# Fitting a minibinder to Tupanvirus nicotinamidase

This site on Tupanvirus nicotinamidase mixes aliphatic and aromatic side chains with tyrosine hydroxyls, amides and accessible backbone near the C-terminus. A binder has to cover the greasy parts without stranding the polar groups, which give up hydrogen bonds to water when buried. All structures and binding effects described here were computational predictions rather than measurements.

Target sequence: MDKIALLVIDMQNDFVSPNGKLFVKDADKIVIPISQLINNYNWGLVVFSQDWHPQKHVSFEIFPPHCVQNTIGADIVSALKFDNIVQTQIKKGYDYWKDSYSAFMDADRVDTGLDQILKSRGIKYIYIVGVAYDYCVYYTAVDGIALGYNVTLLKFLTKSIDPTKENKITDKLTNIGVNIIN

The starting minibinder, 63 residues long: MTALEQFRELNARRPEGEKLTDEEVEETAEAFARFLELYEAGGDPEEAGRLLIEFFDLHDRKL

Predicted starting complex, target first:
């Protein structure tokens, strides 16, 4: 199982807490099952991605200010913080001129270093959980396929900003070879 | 789509050396269905966690 990584996408207080700045509906309900998945399965690597925005950021033209650097809102939810697992963190969206939805690459297609980390560990299989299905989860899955990974998305452990987009997104992901478990 | 139909479709897409047998797919689908039923009902989180791990052990046995 050292060939398998779990990618935990943007499970941060601003997205996941009901009082968060950009609360994703029902995202608080996937915290416990994700925590159990991390703690009870022997992953080769657990990757935590984080939006890590400056106080002014291009995404704030579309969304309320959220995941601002060095705030509690940008922290990974406490229930998903583990001391005794093989893990790494990928911070993204810290350049105020561009966003980085994907855990793998920014909007200019400059890599985050995640692919190099995974390849250096011989990781060939990635499982994806977290938020949002229609944004960072989607783009991470697309990039994972393009980079040659076997990608499995645990859709029951994701939540959407706009659930009406889910069928179209699921069709696109399936068509490019993503395995989706509903 | 039923859990069994889902896991049959996923298995059909696997590389030949990673394919589960029909019986293994049925076991995998049953494990997932038990997990999902408890999880959606808001049941005991520790029991849901055990069922989820059982599912993963079955699903990934060839990896």
């Amino acid at each position: 199982m050292d060939k398998i990584a779990l990618l935990v996408i943007d499970m941060q207080n601003d997205f996941v807490s009901p009082n968060g700045k950009l609360f994703v509906k029902d995202a608080d309900k996937i915290v416990i099952p994700i925590s159990q998945l991390i703690n009870n399965y022997n992953w080769g690597l657990v990757v935590f991605s984080q939006d890590w925005h400056p106080q002014k950021h291009v995404s704030f033209e579309i969304f309320p200010p959220h995941c601002v650097q060095n705030t509690i809102g940008a922290d990974i939810v406490s229930a998903l913080k583990f001391d005794n697992i093989v893990q790494t963190q990928i911070k993204k969206g810290y350049d105020y001129w561009k966003d980085s939805y994907s855990a793998f690459m920014d909007a200019d297609r400059v890599d985050t270093g995640l692919d190099q980390i995974l390849k250096s560990r011989g990781i060939k299989y990635i499982y994806i959980v977290g938020v949002a299905y229609d944004y960072c989860v989607y783009y991470t899955a697309v990039d994972g396929i393009a980079l040659g990974y076997n990608v499995t998305l645990l859709k029951f452990l994701t939540k959407s900003i706009d659930p009406t987009k889910e069928n179209k997104i699921t069709d696109k992901l399936t068509n490019i070879g993503v395995n989706i478990i509903n | 789509m039923t859990a069994l139909e889902q896991f049959r479709e996923l298995n059909a897409r696997r590389p030949e050396g990673e394919k589960l047998t029909d019986e293994e797919v049925e076991e995998t689908a049953e494990a997932f269905a038990r997990f999902l039923e408890l999880y959606e009902a808001g049941g005991d989180p520790e029991e849901a966690g055990r069922l989820l791990i059982e599912f993963f052990d079955l699903h990934d046995r060839k990896l």

Each variant was made from the best design so far, the parent, and ranked against it.

## Helix 3 and the edges of the site

Phe55 to Tyr with Asp57 to Phe ranked far worse. In the parent's helix 3, Phe55 lay against target Ile181 and Asp57 grazed target Tyr41. The variant could not be placed reliably on the target. Burying a new hydroxyl or accommodating another ring may have been costly.

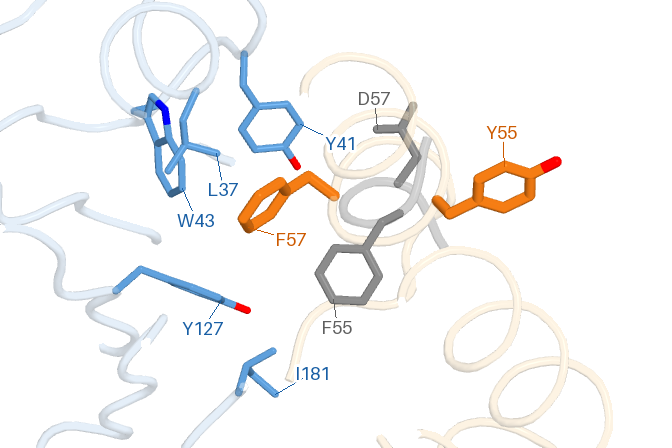
Phe55 to Tyr and Asp57 to Phe, with old side chains in gray, new ones in orange and target residues, including Tyr41 and Ile181, in blue. Throughout, dashed lines are the polar contacts of just the one model drawn; some don't hold up in repeat predictions, and the text doesn't count them.

Gln6 to Glu with Glu18 to Gln also ranked far worse. Gln6, in helix 1, had hydrogen-bonded to the backbone and side chain of target Asn182, while loop residue Glu18 had leaned on target Tyr125 and hydrogen-bonded to it. No dependable complex emerged, but glutamate lacks glutamine's hydrogen-bond donor, which may have mattered at position 6.

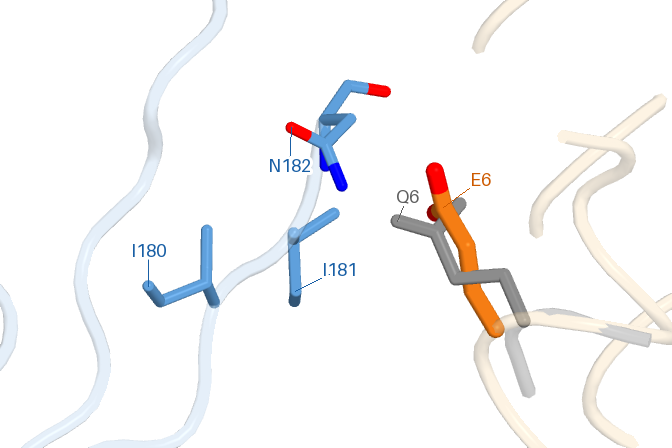
Gln6 to Glu, overlaid on the parent's pose beside target Ile180, Ile181 and Asn182.

Combining Leu36 to Ile with Phe56 to Ala gave a far worse ranking. Leu36, in helix 2, had only brushed target Asn182, whereas Phe56 had nestled among target Leu37, Tyr41, Trp43, Tyr127 and Leu154. The variant's placement was uncertain, though leaving that hydrophobic pocket underfilled seemed the likelier cause.

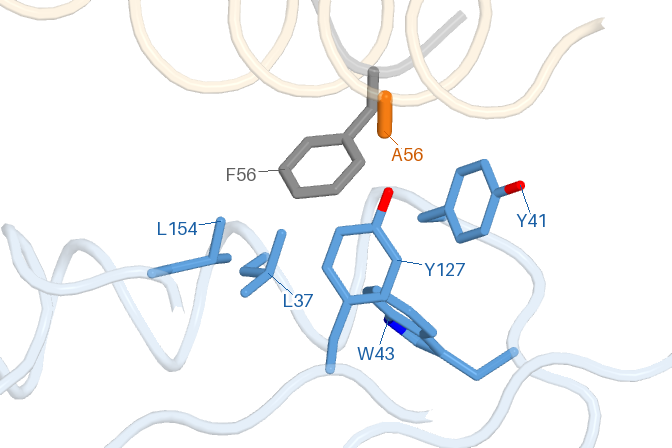
Phe56 to Ala among target Leu37, Tyr41, Trp43, Tyr127 and Leu154.

Phe55 to Met with Leu63 to Glu ranked far worse. These mutations removed the ring beside target Ile181 and put a charge on the binder's last residue, which had rested on target Ile4 and Tyr125. Either could have spoiled nonpolar packing, and there was no trustworthy arrangement to inspect.

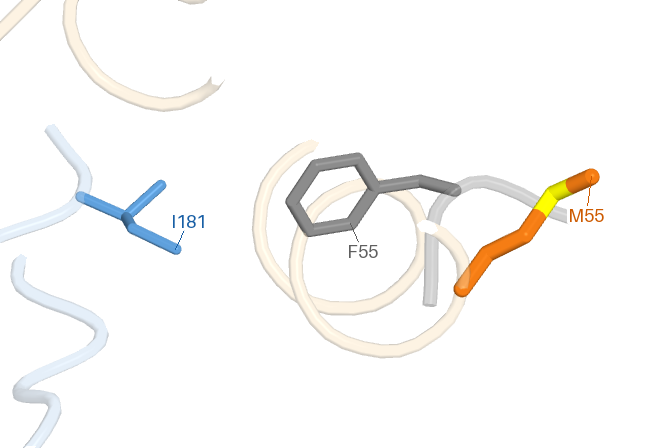
Phe55 to Met, overlaid on the parent's pose next to target Ile181.

Glu18 to Asp, again with Leu63 to Glu, ranked far worse too. Both original residues had contacted target Tyr125. The new contacts could not be established, but aspartate may have been too short to reach that tyrosine, and a carboxylate is a poor substitute for leucine on a greasy surface.

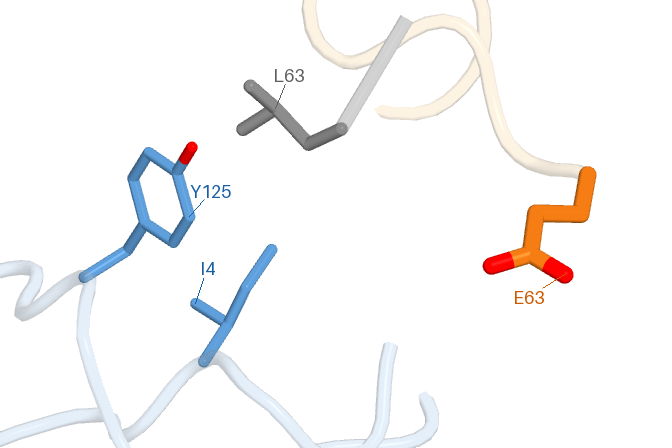
Leu63 to Glu, superimposed on the parent's pose near target Ile4 and Tyr125.

The variant carrying Gly49 to Leu and Leu52 to Trp ranked far worse. In helix 3, Gly49 had skimmed target Gln36, and Leu52 had fitted against target Leu37 and Phe156. Extra bulk on successive turns may have pushed the helix off the surface, although the model settled on no clear position.

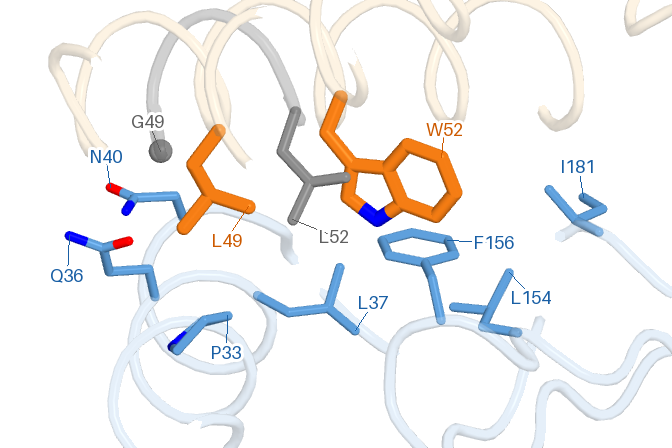
Gly49 to Leu and Leu52 to Trp near target Gln36, Leu37 and Phe156.

Glu18 to Arg with Phe55 to Val was another far worse variant. It reversed the charge beside target Tyr125 and replaced the ring on target Ile181 with a small, beta-branched residue that helices tend to disfavor. Both were plausible liabilities, but the resulting geometry was too doubtful to interpret.

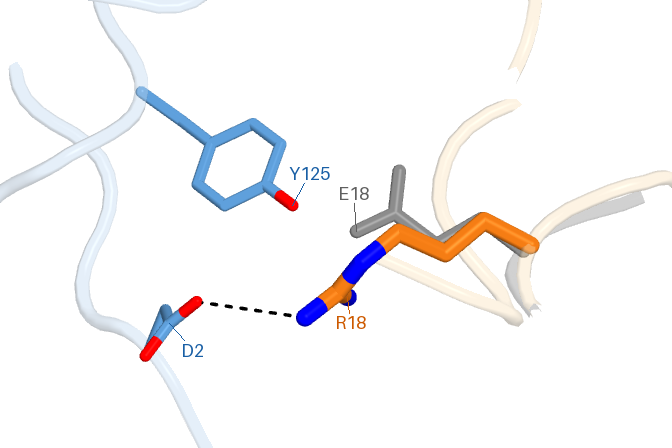
Glu18 to Arg with target Asp2 and Tyr125.

Glu46 to Lys with Asp57 to Met ranked far worse as well. These helix 3 acids had made only glancing contact with target Gln36 and Tyr41, respectively, yet the variant had no credible placement. The contacts did not explain so large a drop.

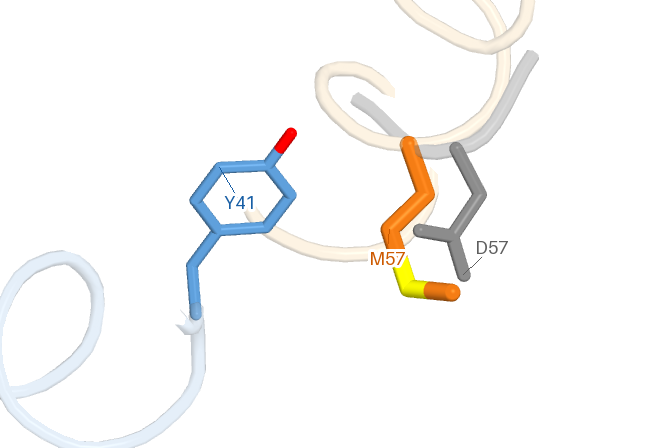
Asp57 to Met beside target Tyr41.

## The chain termini

Leu36 to Lys with Leu63 to Ile ranked better and became the parent. Where leucine had scarcely reached target Asn182, Lys36 hydrogen-bonded to its backbone. Ile63 kept the nonpolar contact with target Ile4 and Tyr125. A long, flexible amine suits exposed backbone oxygens, so the new bond was a plausible source of the gain, though neither mutation was tested alone.

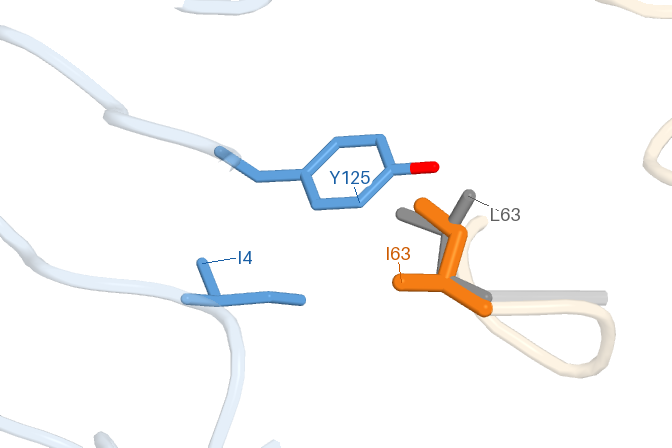
Leu63 to Ile against target Ile4 and Tyr125.

## The aromatic pocket and the adjoining target helix

Leu10 to Phe with Phe56 to Trp ranked far worse than the new parent. Leu10, in helix 1, had lain against target Asn179, and Phe56 had occupied the pocket around target Tyr41 and Trp43. Both replacements were larger, suggesting crowding, but no reliable complex was available to confirm it.

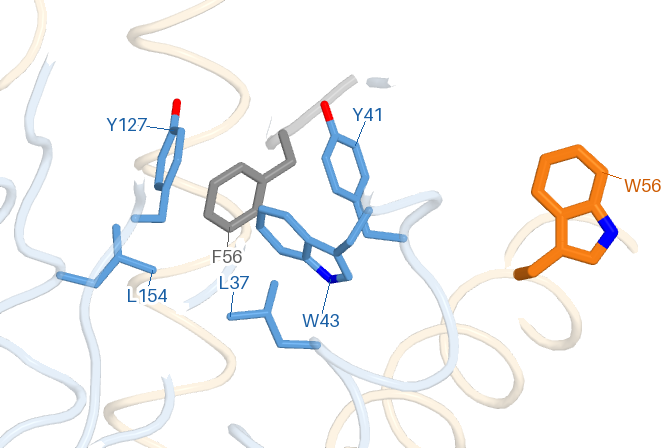
Phe56 to Trp, overlaid on the parent's pose among target Tyr41, Trp43 and Tyr127.

Pro45 to Glu with Phe56 to Met ranked far better, and both mutations were carried forward. Glu45, early in helix 3, kept the backbone hydrogen bond to target Gln36 and added contact with target Ile32. Met56 retained target Leu37, Tyr41, Trp43 and Tyr127 but gave up Leu154, while binder Asp60 settled against target Tyr127. Flexible methionine may have fitted the pocket more comfortably than a rigid ring while filling it better than alanine, but position 45 could equally have supplied the gain.

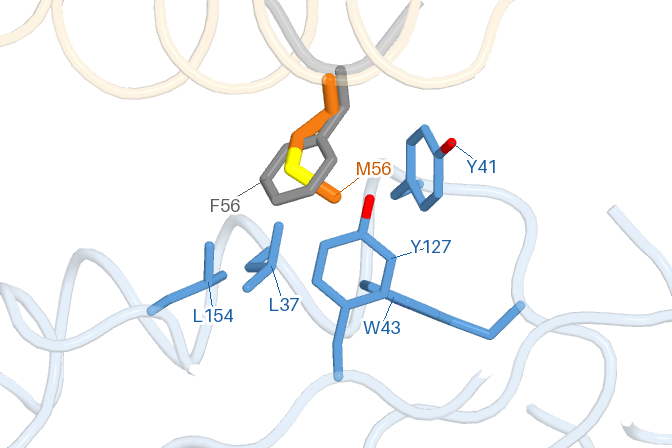
Phe56 to Met among target Leu37, Tyr41, Trp43, Tyr127 and Leu154.

Glu45 to Gln with Asp57 to Ser ranked about the same, so the parent stayed. Gln45 preserved the contacts with target Ile32 and Gln36, suggesting that they did not require a charge. Ser57 remained at the fringe of target Tyr41, and a new hydrogen bond from the binder's Met56 backbone to that tyrosine brought no evident benefit.

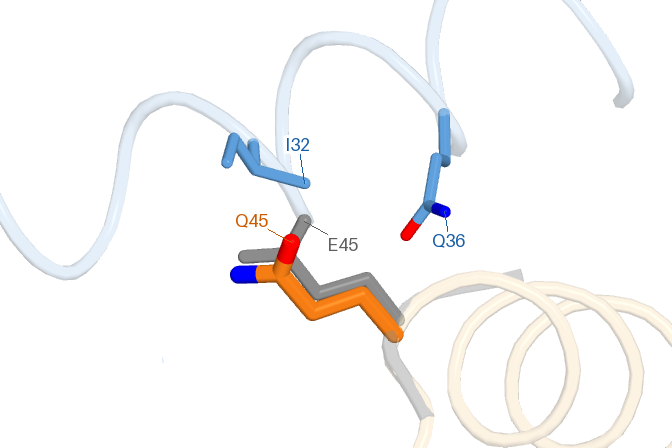
Glu45 to Gln beside target Ile32 and Gln36.

## The target's C-terminal strand and its neighbors

Gln6 to Arg with Phe7 to Met ranked worse. Arg6 lost the hydrogen bond to the backbone of target Asn182, and Met7 hardly reached target Ile181, where the ring had sat. Binder Leu10 gained contact with target Ile181, and binder Tyr39 gained packing and a backbone hydrogen bond at target Phe156, but these apparently did not compensate.

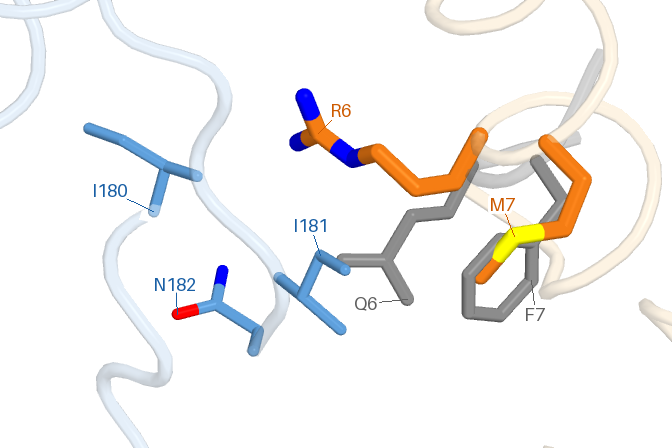
Gln6 to Arg and Phe7 to Met along target Ile180, Ile181 and Asn182.

Pairing Glu18 to Phe with Phe32 to Leu also gave a worse ranking. Phe18 could not hydrogen-bond to target Tyr125 and made little contact with it. In helix 2, the smaller Leu32 kept target Phe156 but lost Ile181 and Asn182. These losses seemed to outweigh new contacts from binder Tyr39, Leu52 and His59 to target Lys29, Pro33 and Tyr127, respectively.

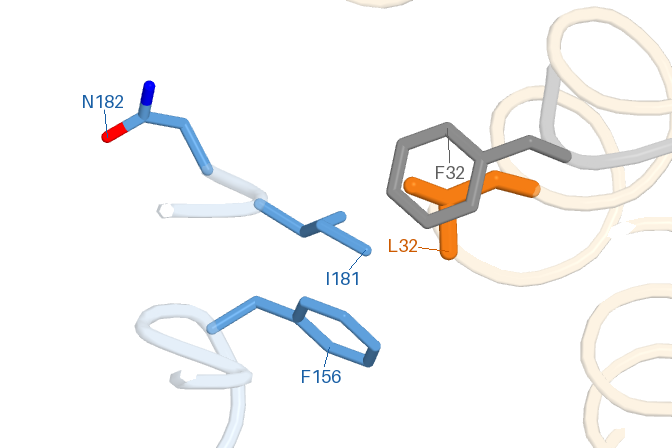
Phe32 to Leu facing target Phe156, Ile181 and Asn182.

Asp57 to Glu with His59 to Gln left the ranking essentially unchanged and was not kept. The longer Glu57 lay against target Tyr41, which also gained a hydrogen bond to the binder's Met56 backbone. Gln59, however, lost most of histidine's contact with target Ile181. Gains and losses may have cancelled.

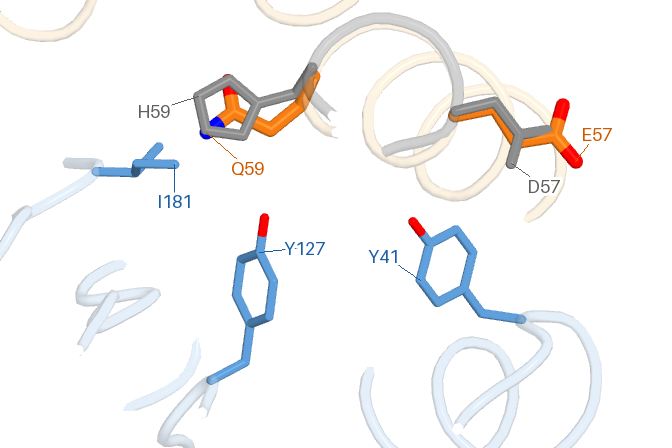
Asp57 to Glu and His59 to Gln near target Tyr41, Tyr127 and Ile181.

## The whole interface

The best design carried Leu36 to Lys, Pro45 to Glu, Phe56 to Met and Leu63 to Ile. It ranked far better than the start, and its interface was predicted with confidence.

Its sequence: MTALEQFRELNARRPEGEKLTDEEVEETAEAFARFKELYEAGGDEEEAGRLLIEFMDLHDRKI

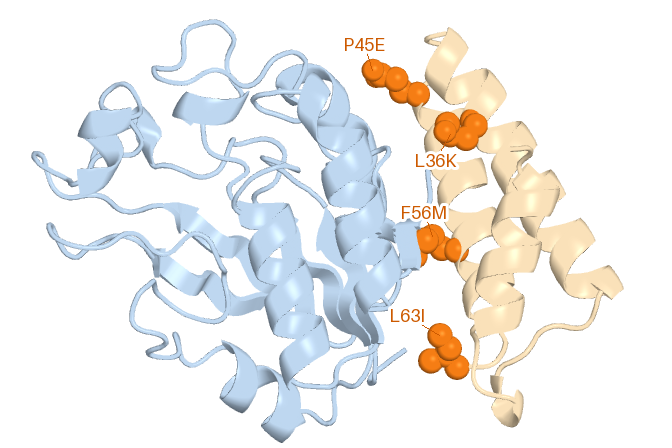
The final complex, with the target in pale blue, the binder in pale orange and the side chains that differ from the start as orange spheres.

The predictions favored a hydrophobic face on binder helix 3 with medium-sized side chains at its center: Leu52 and Ile53 over target Leu37, and Met56 in the pocket lined by target Tyr41, Trp43 and Tyr127. They favored rings at binder positions 7, 32 and 55 around target Ile181, and an aliphatic residue at binder position 63 against target Ile4 and Tyr125.

Around that core, they favored polar partners: binder Gln6, Arg13 and Lys36 for the target's C-terminal backbone, and binder Glu18 and Asp60 for its tyrosines, although Arg13 and Asp60 were never varied. Glutamate or glutamine served at binder position 45, and position 57 tolerated polar residues.

Because mutations came in pairs, the cautions remained provisional. The predictions argued against alanine or tryptophan at binder position 56, added bulk at 49 and 52, hydrophobic residues at 57, an acid at 63, and giving up the hydrogen bonds at 6 and 18.